The binder covers a patch of a DinB family protein from Brevibacillus where helices, loops and a short stretch of strand meet. The surface mixes methionines and aromatic rings with histidines, charged side chains and exposed backbone.

Target sequence: MSTAILNSGKSIRKILVHQLQSLPEEYFNVQPVPFNNTVNWNVGHIIVSLNTFLSLCGIDTIDLPEGYPGLYKMGTKPADWTDAPPSKEELLQYLTSQLNHLSEVAPEALEGALNSPITMGPLQFEQKAELCNFAFVHEAMHASTIASLLKVIKHQESATK

The starting design is a helical minibinder of 63 residues: MPSAEALARYNEPARQLLVRLFGDEEIADRFIEHALDLRQILAIMLGDYDENDPEFRKVFRRR

The two are predicted to dock like this:
């Protein structure tokens, strides 16, 4: 169970990194009218959220810049940013660092019950593996949002040539 | 503090998770009180909501 969850999480991250490496930097900060955020925000939110979920599972995390939660935590949005956000290159470095760190996590670290079960409306978490798996599901949801953002951005470019 | 009914659906460990995710205890408490179904939870988690919609504004604003 734990090995499969870790392998799935690493696979999702590898796919995301591969997609983003080929994406020109100018696409990272485009916000099409239907959306409240950008590729940049979704990537930063994936990074910050994974650290939060791993920490709650009792798993060590990589260090992030102190300003990242203020830019990327739940409830933030690019429209409120006052300075230029982190670059594509910086974000890819942290995505890759987290991927390398996940390869060092022993499957045993996901074994066992959470100290207390988490009941969050319709969501229930009793085991460390369940909460860790939700972190990867959450990343996949944001990766899908990125794909939708890019689809609209590219459609709008095609309409204007 | 959220009502006892809200805390039956969002126990204290869930509240602590939300406080860490939002970085704000007051927002987390309003989320727990007002975000009652899966659609609302997902919309807020994904940032896919209209901040001017009264349903979501009551979570993020004190007034």
């Amino acid at each position: 169970m734990s090995t499969a969850i870790l392998n799935s999480g690493k696979s999702i991250r590898k796919i995301l990194v591969h997609q983003l490496q080929s994406l020109p930097e100018e696409y990272f900060n485009v916000q099409p009218v239907p959306f409240n955020n950008t590729v940049n925000w979704n990537v930063g939110h994936i990074i910050v959220s994974l650290n939060t979920f791993l920490s709650l599972c009792g798993i060590d995390t990589i260090d992030l810049p102190e300003g990242y939660p203020g830019l990327y935590k739940m409830g933030t949005k690019p429209a409120d940013w006052t300075d230029a956000p982190p670059s594509k290159e910086e974000l890819l470095q942290y995505l890759t660092s987290q991927l390398n760190h996940l390869s060092e996590v022993a499957p045993e670290a996901l074994e066992g019950a959470l100290n207390s079960p988490i009941t969050m409306g319709p969501l229930q978490f009793e085991q460390k593996a369940e909460l860790c798996n939700f972190a990867f599901v959450h990343e996949a949801m944001h990766a899908s949002t990125i794909a939708s953002l890019l689809k609209v951005i590219k459609h709008q470019e095609s309409a204007t040539k | 503090m959220p009502s006892a009914e809200a805390l039956a659906r969002y126990n204290e460990p869930a509240r602590q998770l939300l406080v860490r995710l939002f970085g704000d205890e007051e927002i987390a408490d309003r989320f727990i009180e007002h975000a009652l179904d899966l659609r609302q939870i997902l919309a807020i988690m994904l940032g896919d909501y209209d901040e001017n919609d009264p349903e979501f504004r009551k979570v993020f604003r004190r007034r």

Every structure here is computed, and each verdict on binding comes from scoring a predicted interface, with nothing measured. Each round makes a few swaps in the current lead, the best binder so far, and they carry forward only if the variant replaces it.

## Round 1: Positions 9, 11 and 17

Binder Arg9 and Asn11 hydrogen-bond to the target backbone, the former at Gly121 and the latter at Pro117 and Thr119, while Leu17 rests on target Leu56. What comes of changing arginine 9 to glutamate, asparagine 11 to tyrosine and leucine 17 to arginine?

Prediction: The modelled interaction gets much weaker, and the binder has no reliable placement. Tyrosine probably cannot reproduce the bonds of asparagine's compact amide, though the new charges may also matter.

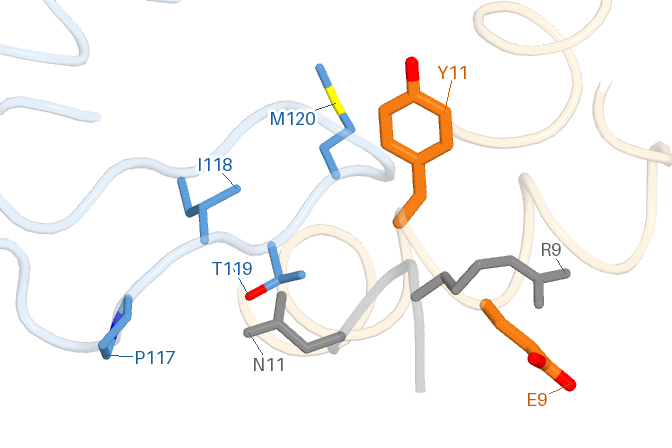
Asparagine 11 to tyrosine and arginine 9 to glutamate, overlaid on the earlier pose, with old side chains gray, new ones orange and target Pro117 through Met120 blue. Throughout, dashed lines are the polar contacts of just the one model drawn; the text follows the consensus of the predictions, so the two can differ.

## Round 2: Positions 22 and 49

Binder Phe22 lies against target Met74 and makes a backbone hydrogen bond with Lys73; binder Tyr49 makes one with target Asn36. How does the design fare with phenylalanine 22 to isoleucine and tyrosine 49 to leucine?

Prediction: It is expected to be a far weaker binder. No convincing complex forms, perhaps because branched side chains cannot replace the broad packing faces of the rings.

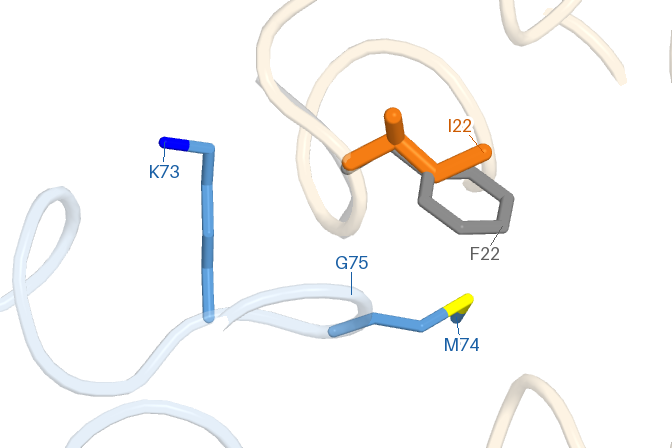
Phenylalanine 22 to isoleucine beside target Lys73, Met74 and Gly75.

## Round 3: Positions 20, 22 and 47

Binder Arg20 hydrogen-bonds to target Ser55 and leans on Leu56. The binder's Phe22 meets target Met74, and its Gly47 grazes target Asn36 and Asn37. What about arginine 20 to glutamine, phenylalanine 22 to valine and glycine 47 to asparagine?

Prediction: Together they are predicted to impair binding severely. The pose is uncertain, but losing the ring or glycine's backbone freedom could be responsible.

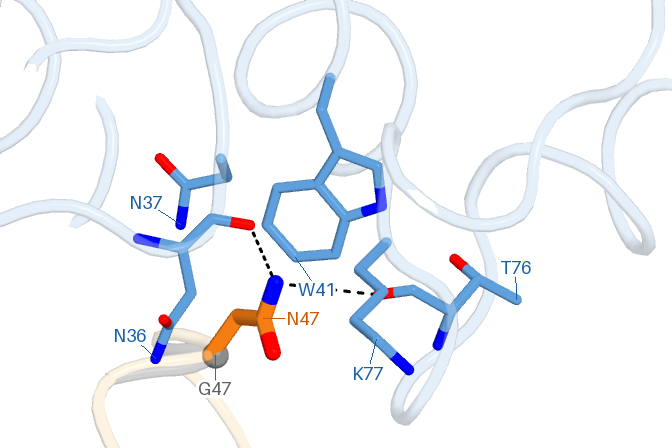
Glycine 47 to asparagine near target Asn36, Asn37 and Trp41.

## Round 4: Positions 22 and 46

Binder Phe22 covers target Met74, and binder Leu46 sits against target Met141 and His142. What follows from swapping phenylalanine 22 to glutamate and leucine 46 to histidine?

Prediction: Predicted binding is much weaker, with no trustworthy pose. Both swaps put polar groups where greasy side chains meet methionine, which likely makes burial costly.

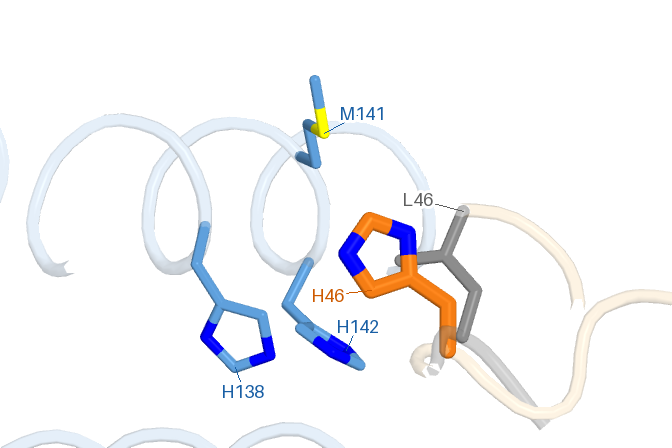
Leucine 46 to histidine with target His138, Met141 and His142.

## Round 5: Positions 13 and 20

In the binder's second helix, Pro13 presses on target Ser116 and Ile118, while Arg20 engages target Ser55 and Leu56. What happens with proline 13 to glycine and arginine 20 to alanine?

Prediction: The modelled interaction gets stronger, and this becomes the current lead. The new residues only brush the target, but binder Gln16 gains a hydrogen bond to target Ser116, and binder Leu17 and Leu21 reach target Phe53. Smaller residues may let the helix settle more snugly, although binder Ile41 loses target Pro122.

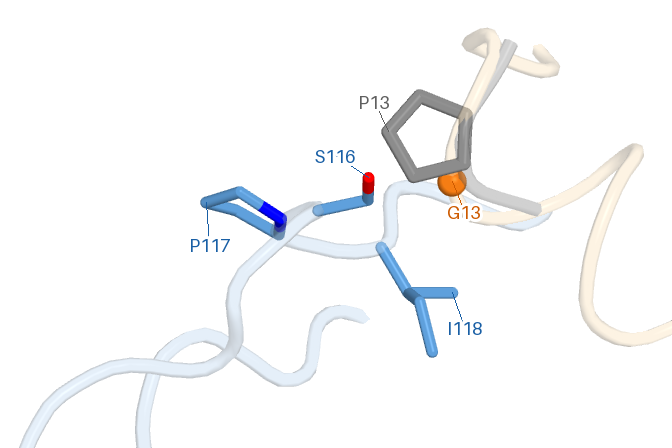
Proline 13 to glycine beside target Ser116, Pro117 and Ile118.

## Round 6: Positions 11 and 38

Besides bonding to the target backbone, binder Asn11 contacts target Ile118 and Thr119. Binder Leu38 touches target Pro122 and Leu123. Where do asparagine 11 to serine and leucine 38 to proline take the design?

Prediction: Predicted binding is weaker. Serine keeps the hydrogen bonds but gives up target Ile118, and proline retains only target Pro122. Thinner packing at either site could explain the drop.

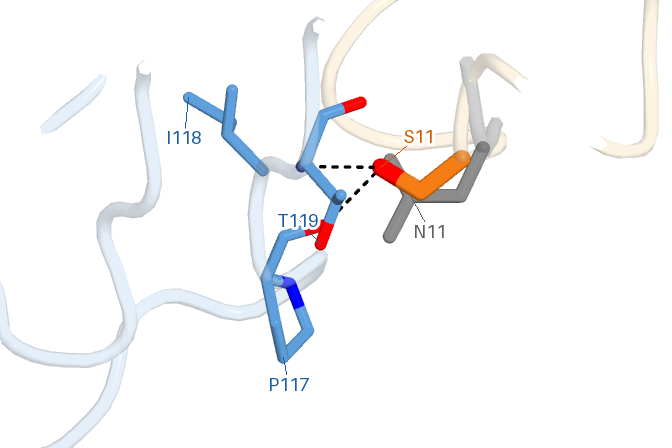
Asparagine 11 to serine against target Pro117, Ile118 and Thr119.

## Round 7: Positions 13, 19 and 20

Binder Gly13 and Ala20 only skim the target, and Val19 has no lasting contact. What is the effect of glycine 13 to proline, valine 19 to leucine and alanine 20 to arginine?

Prediction: This variant is expected to be a weaker binder. Proline and arginine recover their original contacts, but binder Gln16 loses target Ser116, and binder Leu17 loses target Phe53 and Met120. This near reversal of round 5 suggests that the neighbours' contacts are worth more.

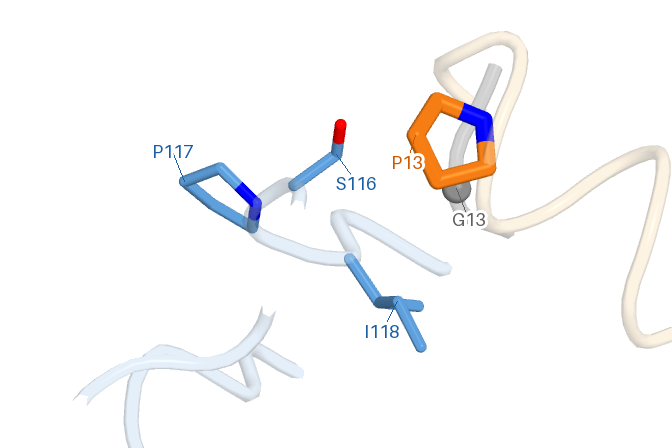
Glycine 13 to proline next to target Ser116, Pro117 and Ile118.

## Round 8: Positions 10 and 46

Binder Tyr10 lies on target Met120, and binder Leu46 on target Met141 and His142. How do tyrosine 10 to arginine and leucine 46 to serine compare?

Prediction: The pair is predicted to impair binding greatly. Arginine forms a salt bridge with target Glu126 and a hydrogen bond with Thr119, while serine makes backbone hydrogen bonds with target His142 and Thr145. However, binder Arg9 and Asn11 lose their bonds to target Gly121 and Pro117. The new polar contacts apparently cannot repay a disturbed strand contact and reduced hydrophobic packing.

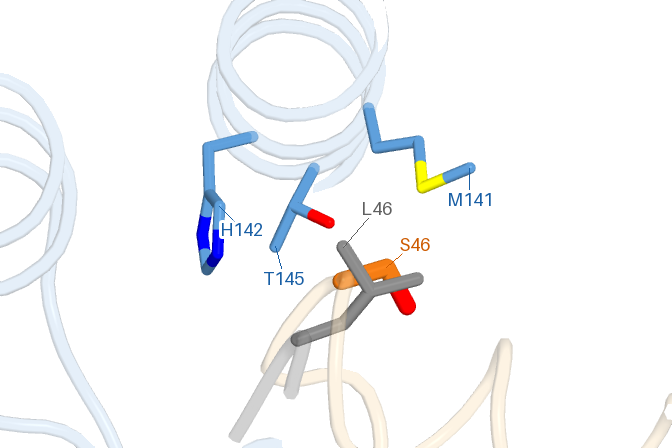
Leucine 46 to serine near target Met141, His142 and Thr145.

## Round 9: Positions 13, 14 and 45

Binder Gly13 skims target Ser116 through Ile118, and binder Ala14 touches target Met120. Binder Met45 nestles against target Met74 and Phe134. What results from glycine 13 to phenylalanine, alanine 14 to lysine and methionine 45 to leucine?

Prediction: Predicted binding is far weaker, and no dependable arrangement emerges. Crowding at positions 13 and 14 is plausible, as is leucine's shorter reach.

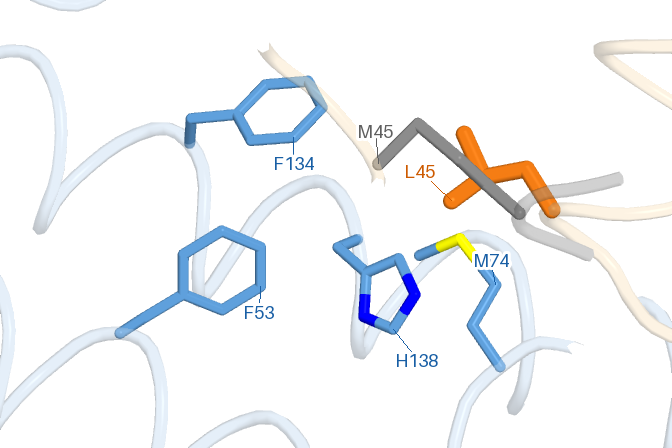
Methionine 45 to leucine among target Phe53, Met74, Phe134 and His138.

## Round 10: Positions 10 and 21

Binder Tyr10 contacts target Met120, while binder Leu21 fits among target Thr52, Phe53 and Met74. What do tyrosine 10 to phenylalanine and leucine 21 to tryptophan bring?

Prediction: The modelled interaction gets weaker. Phenylalanine keeps target Met120 and adds Gly121. Tryptophan leaves target Thr52 but reaches His138 and hydrogen-bonds to Ser49. These contacts do not readily explain the decline.

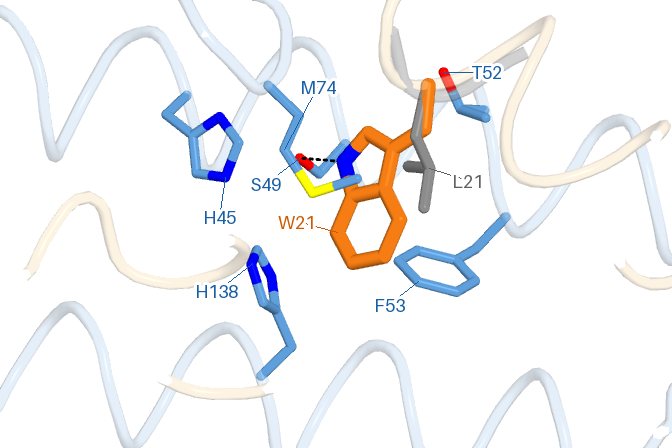
Leucine 21 to tryptophan amid target Ser49, Thr52, Phe53, Met74 and His138.

## Round 11: Positions 21, 48 and 51

Binder Leu21 both packs against target Met74 and bonds to its backbone. In a binder loop, Asp48 grazes target Asn36 and Glu51 pairs with target Lys77. What if we change leucine 21 to isoleucine, aspartate 48 to glutamate and glutamate 51 to tryptophan?

Prediction: A much weaker binder is expected, with its position unresolved. Tryptophan cannot keep the salt bridge, and isoleucine's branching near the backbone may fit poorly.

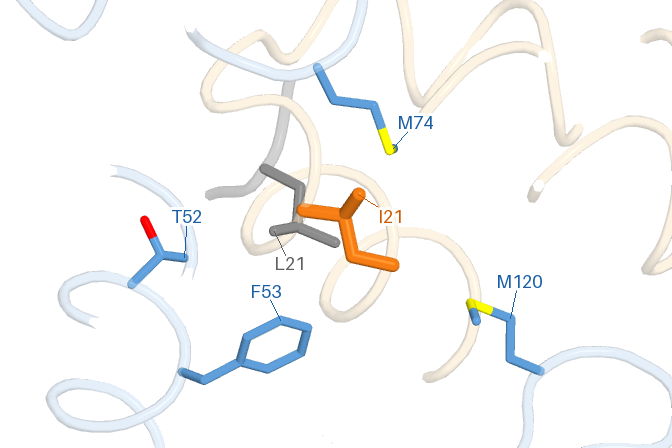
Leucine 21 to isoleucine, overlaid on the earlier pose, with target Thr52, Phe53, Met74 and Met120.

## Round 12: Positions 22 and 46

Binder Phe22 contacts target Lys73, Met74 and Gly75, and binder Leu46 meets target Met141 and His142. How about phenylalanine 22 to isoleucine with leucine 46 to tyrosine?

Prediction: The modelled interaction gets far weaker. Isoleucine holds only target Met74, while tyrosine keeps target Met141 and trades His142 for a backbone hydrogen bond with Asn37. Shape seems to matter here as well as hydrophobicity.

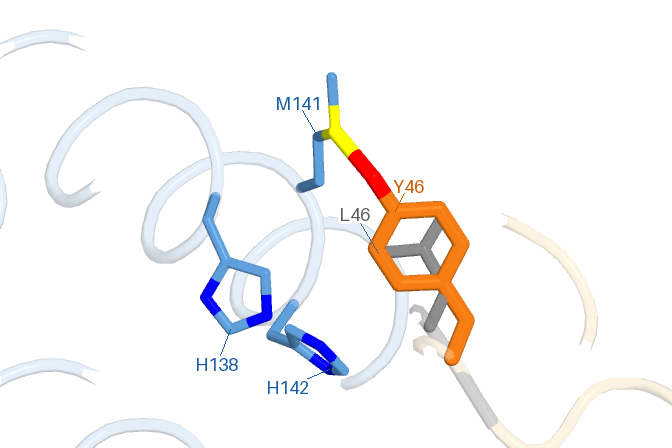
Leucine 46 to tyrosine beside target His138, Met141 and His142.

## Round 13: Positions 11, 42 and 46

Binder Asn11 grips the target strand, and binder Leu42 and Leu46 share target Met141. What comes of asparagine 11 to tyrosine, leucine 42 to phenylalanine and leucine 46 to phenylalanine?

Prediction: These swaps are predicted to impair binding sharply, leaving no credible docking. The rings may be too bulky, and the amide's hydrogen bonds are presumably lost.

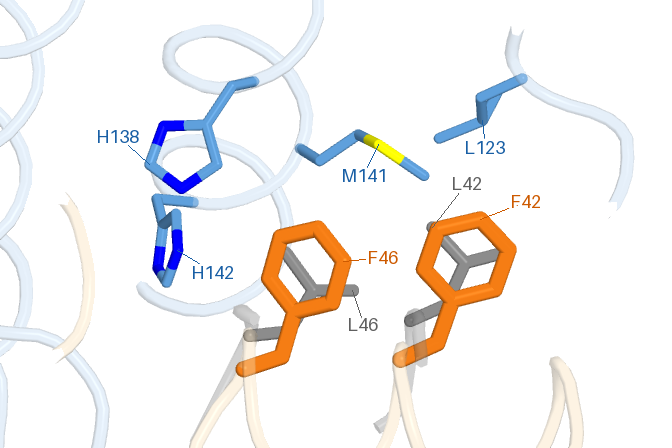
Leucines 42 and 46 to phenylalanine near target Leu123, His138, Met141 and His142.

## Round 14: Positions 10, 21 and 45

Binder Tyr10 rests on target Met120, while binder Leu21 and Met45 both touch target Met74. Where do tyrosine 10 to phenylalanine, leucine 21 to glutamine and methionine 45 to leucine leave things?

Prediction: Predicted binding is much weaker, and the pose is unreliable. Round 10 shares the position 10 swap and suffers less, so suspicion falls on polar glutamine in a greasy site, leucine at 45, or both.

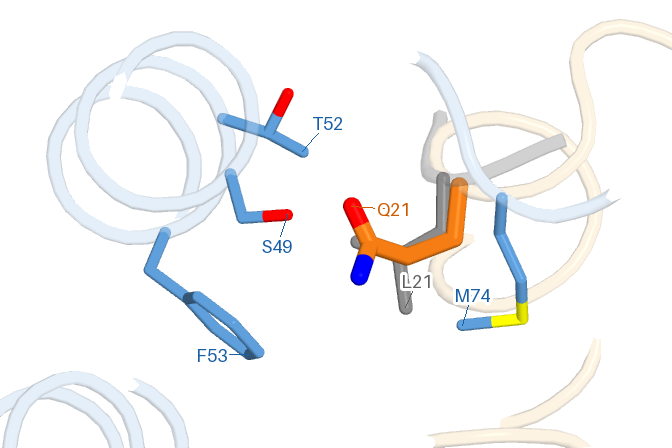
Leucine 21 to glutamine among target Ser49, Thr52, Phe53 and Met74.

## Round 15: Positions 7, 9 and 45

Binder Leu7 has no regular target partner, Arg9 bonds backbone to backbone with target Gly121, and binder Met45 lies against target Met74 and Phe134. What happens with leucine 7 to arginine, arginine 9 to valine and methionine 45 to phenylalanine?

Prediction: The set is predicted to improve binding and becomes the current lead. The new arginine stays off the interface, and valine preserves the backbone bond. Phenylalanine keeps methionine's packing partners and adds target Met120, making it the likeliest contributor, though it is not tested alone.

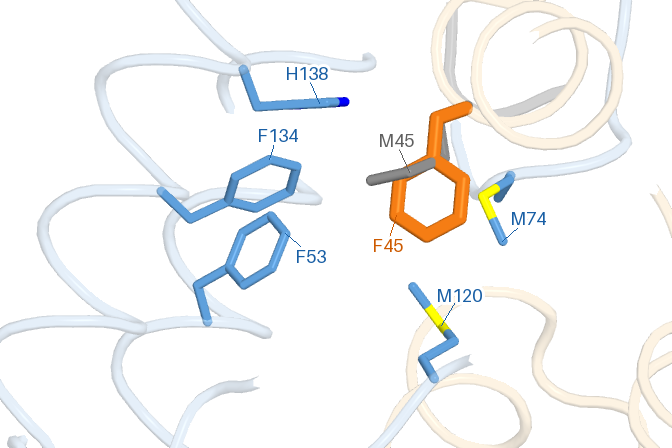
Methionine 45 to phenylalanine amid target Met74, Met120, Phe134 and His138.

## Round 16: Positions 20, 45 and 46

Binder Ala20 touches target Leu56, and binder Phe45 spans target Met74, Met120 and Phe134. Its neighbour Leu46 meets target Met141 and His142. How do alanine 20 to leucine, phenylalanine 45 to leucine and leucine 46 to isoleucine fare?

Prediction: The result is expected to be a weaker binder. Position 20 gains target Thr52, but position 45 loses target Met120 and Phe134, and position 46 loses target His142. The hydrophobic cluster is probably left underfilled.

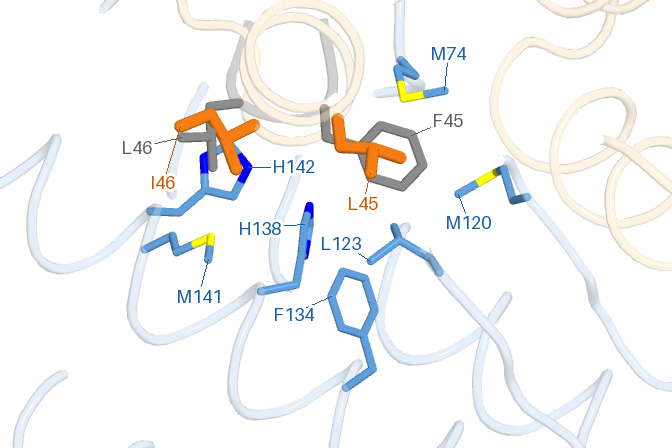
Phenylalanine 45 to leucine and leucine 46 to isoleucine with target Met74, Met120, Phe134, Met141 and His142.

## Round 17: Positions 36, 38 and 51

Binder Leu36 makes no persistent contact, and Leu38 touches target Pro122 and Leu123. Binder Glu51 forms a salt bridge with target Lys77, close to the target's like-charged Asp80. What follows from leucine 36 to threonine, leucine 38 to proline and glutamate 51 to aspartate?

Prediction: Predicted binding is much stronger, making this the current lead. Threonine stays clear of the target, proline keeps only Pro122, and aspartate has the same charged neighbours. Elsewhere, binder Ile41, Phe45 and Asp48 gain contacts with target Met120, His138 and Asn36 respectively, while some other packing lapses. A subtle repositioning is possible, but the contacts do not explain so large a gain.

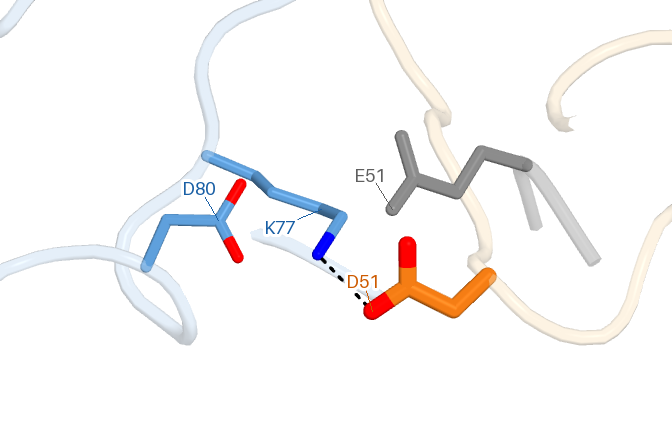
Glutamate 51 to aspartate beside target Lys77 and Asp80.

## Round 18: Positions 11, 22 and 47

Binder Asn11 bonds to target Pro117 and Thr119, binder Phe22 covers target Met74, and binder Gly47 makes a backbone hydrogen bond with target Asn37. What about asparagine 11 to glutamate, phenylalanine 22 to valine and glycine 47 to methionine?

Prediction: The modelled interaction gets much weaker, with no clear binding pose. Glutamate's side chain cannot donate hydrogen bonds as asparagine's does, and the lost ring and bulkier loop may add to the cost.

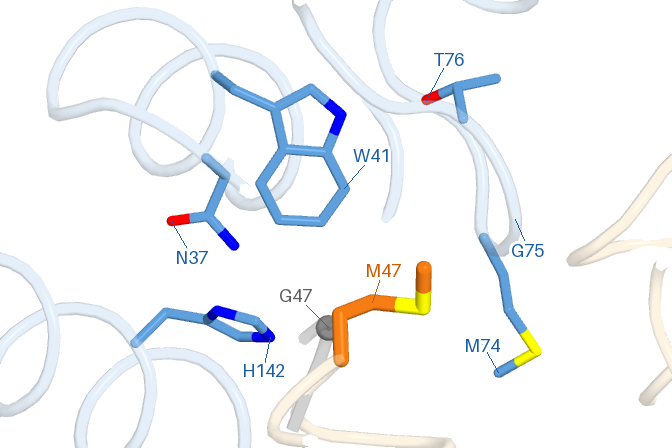
Glycine 47 to methionine near target Asn37, Trp41, Met74 and His142.

## What this target wants

The best design overall comes from round 17 and also carries the swaps of rounds 5 and 15. Its modelled interface is confident, and its predicted binding is far stronger than at the start.

Final sequence: MPSAEARAVYNEGARQLLVALFGDEEIADRFIEHATDPRQILAIFLGDYDDNDPEFRKVFRRR

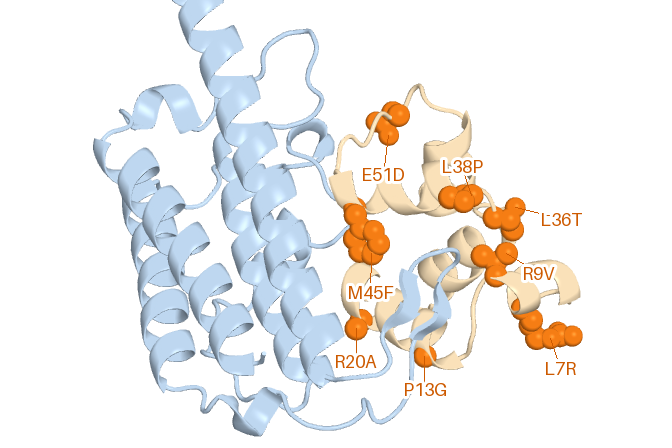
The final complex, with the target pale blue, the binder pale orange and side chains that differ from the start as orange spheres.

The predictions favor a closely fitted hydrophobic centre: leucine at binder position 21 against target Phe53 and Met74, phenylalanine at 22 on Met74, phenylalanine at 45 spanning target Met74, Met120 and Phe134, and leucine at 46 on target Met141.

Around that centre, they favor asparagine at binder position 11 for bonding to the target backbone, small residues at 13, 14 and 20, glycine at 47, and an acidic side chain at 51 facing target Lys77. Proline at 38 appears in both a loss and a gain, so its own value is unclear.

They disfavor polar replacements in the centre, removing the ring at 22, leucine at 45, and bulk beside the target strand, and extra contacts alone do not assure stronger predicted binding. Because every round combines swaps, each single-position preference remains an inference.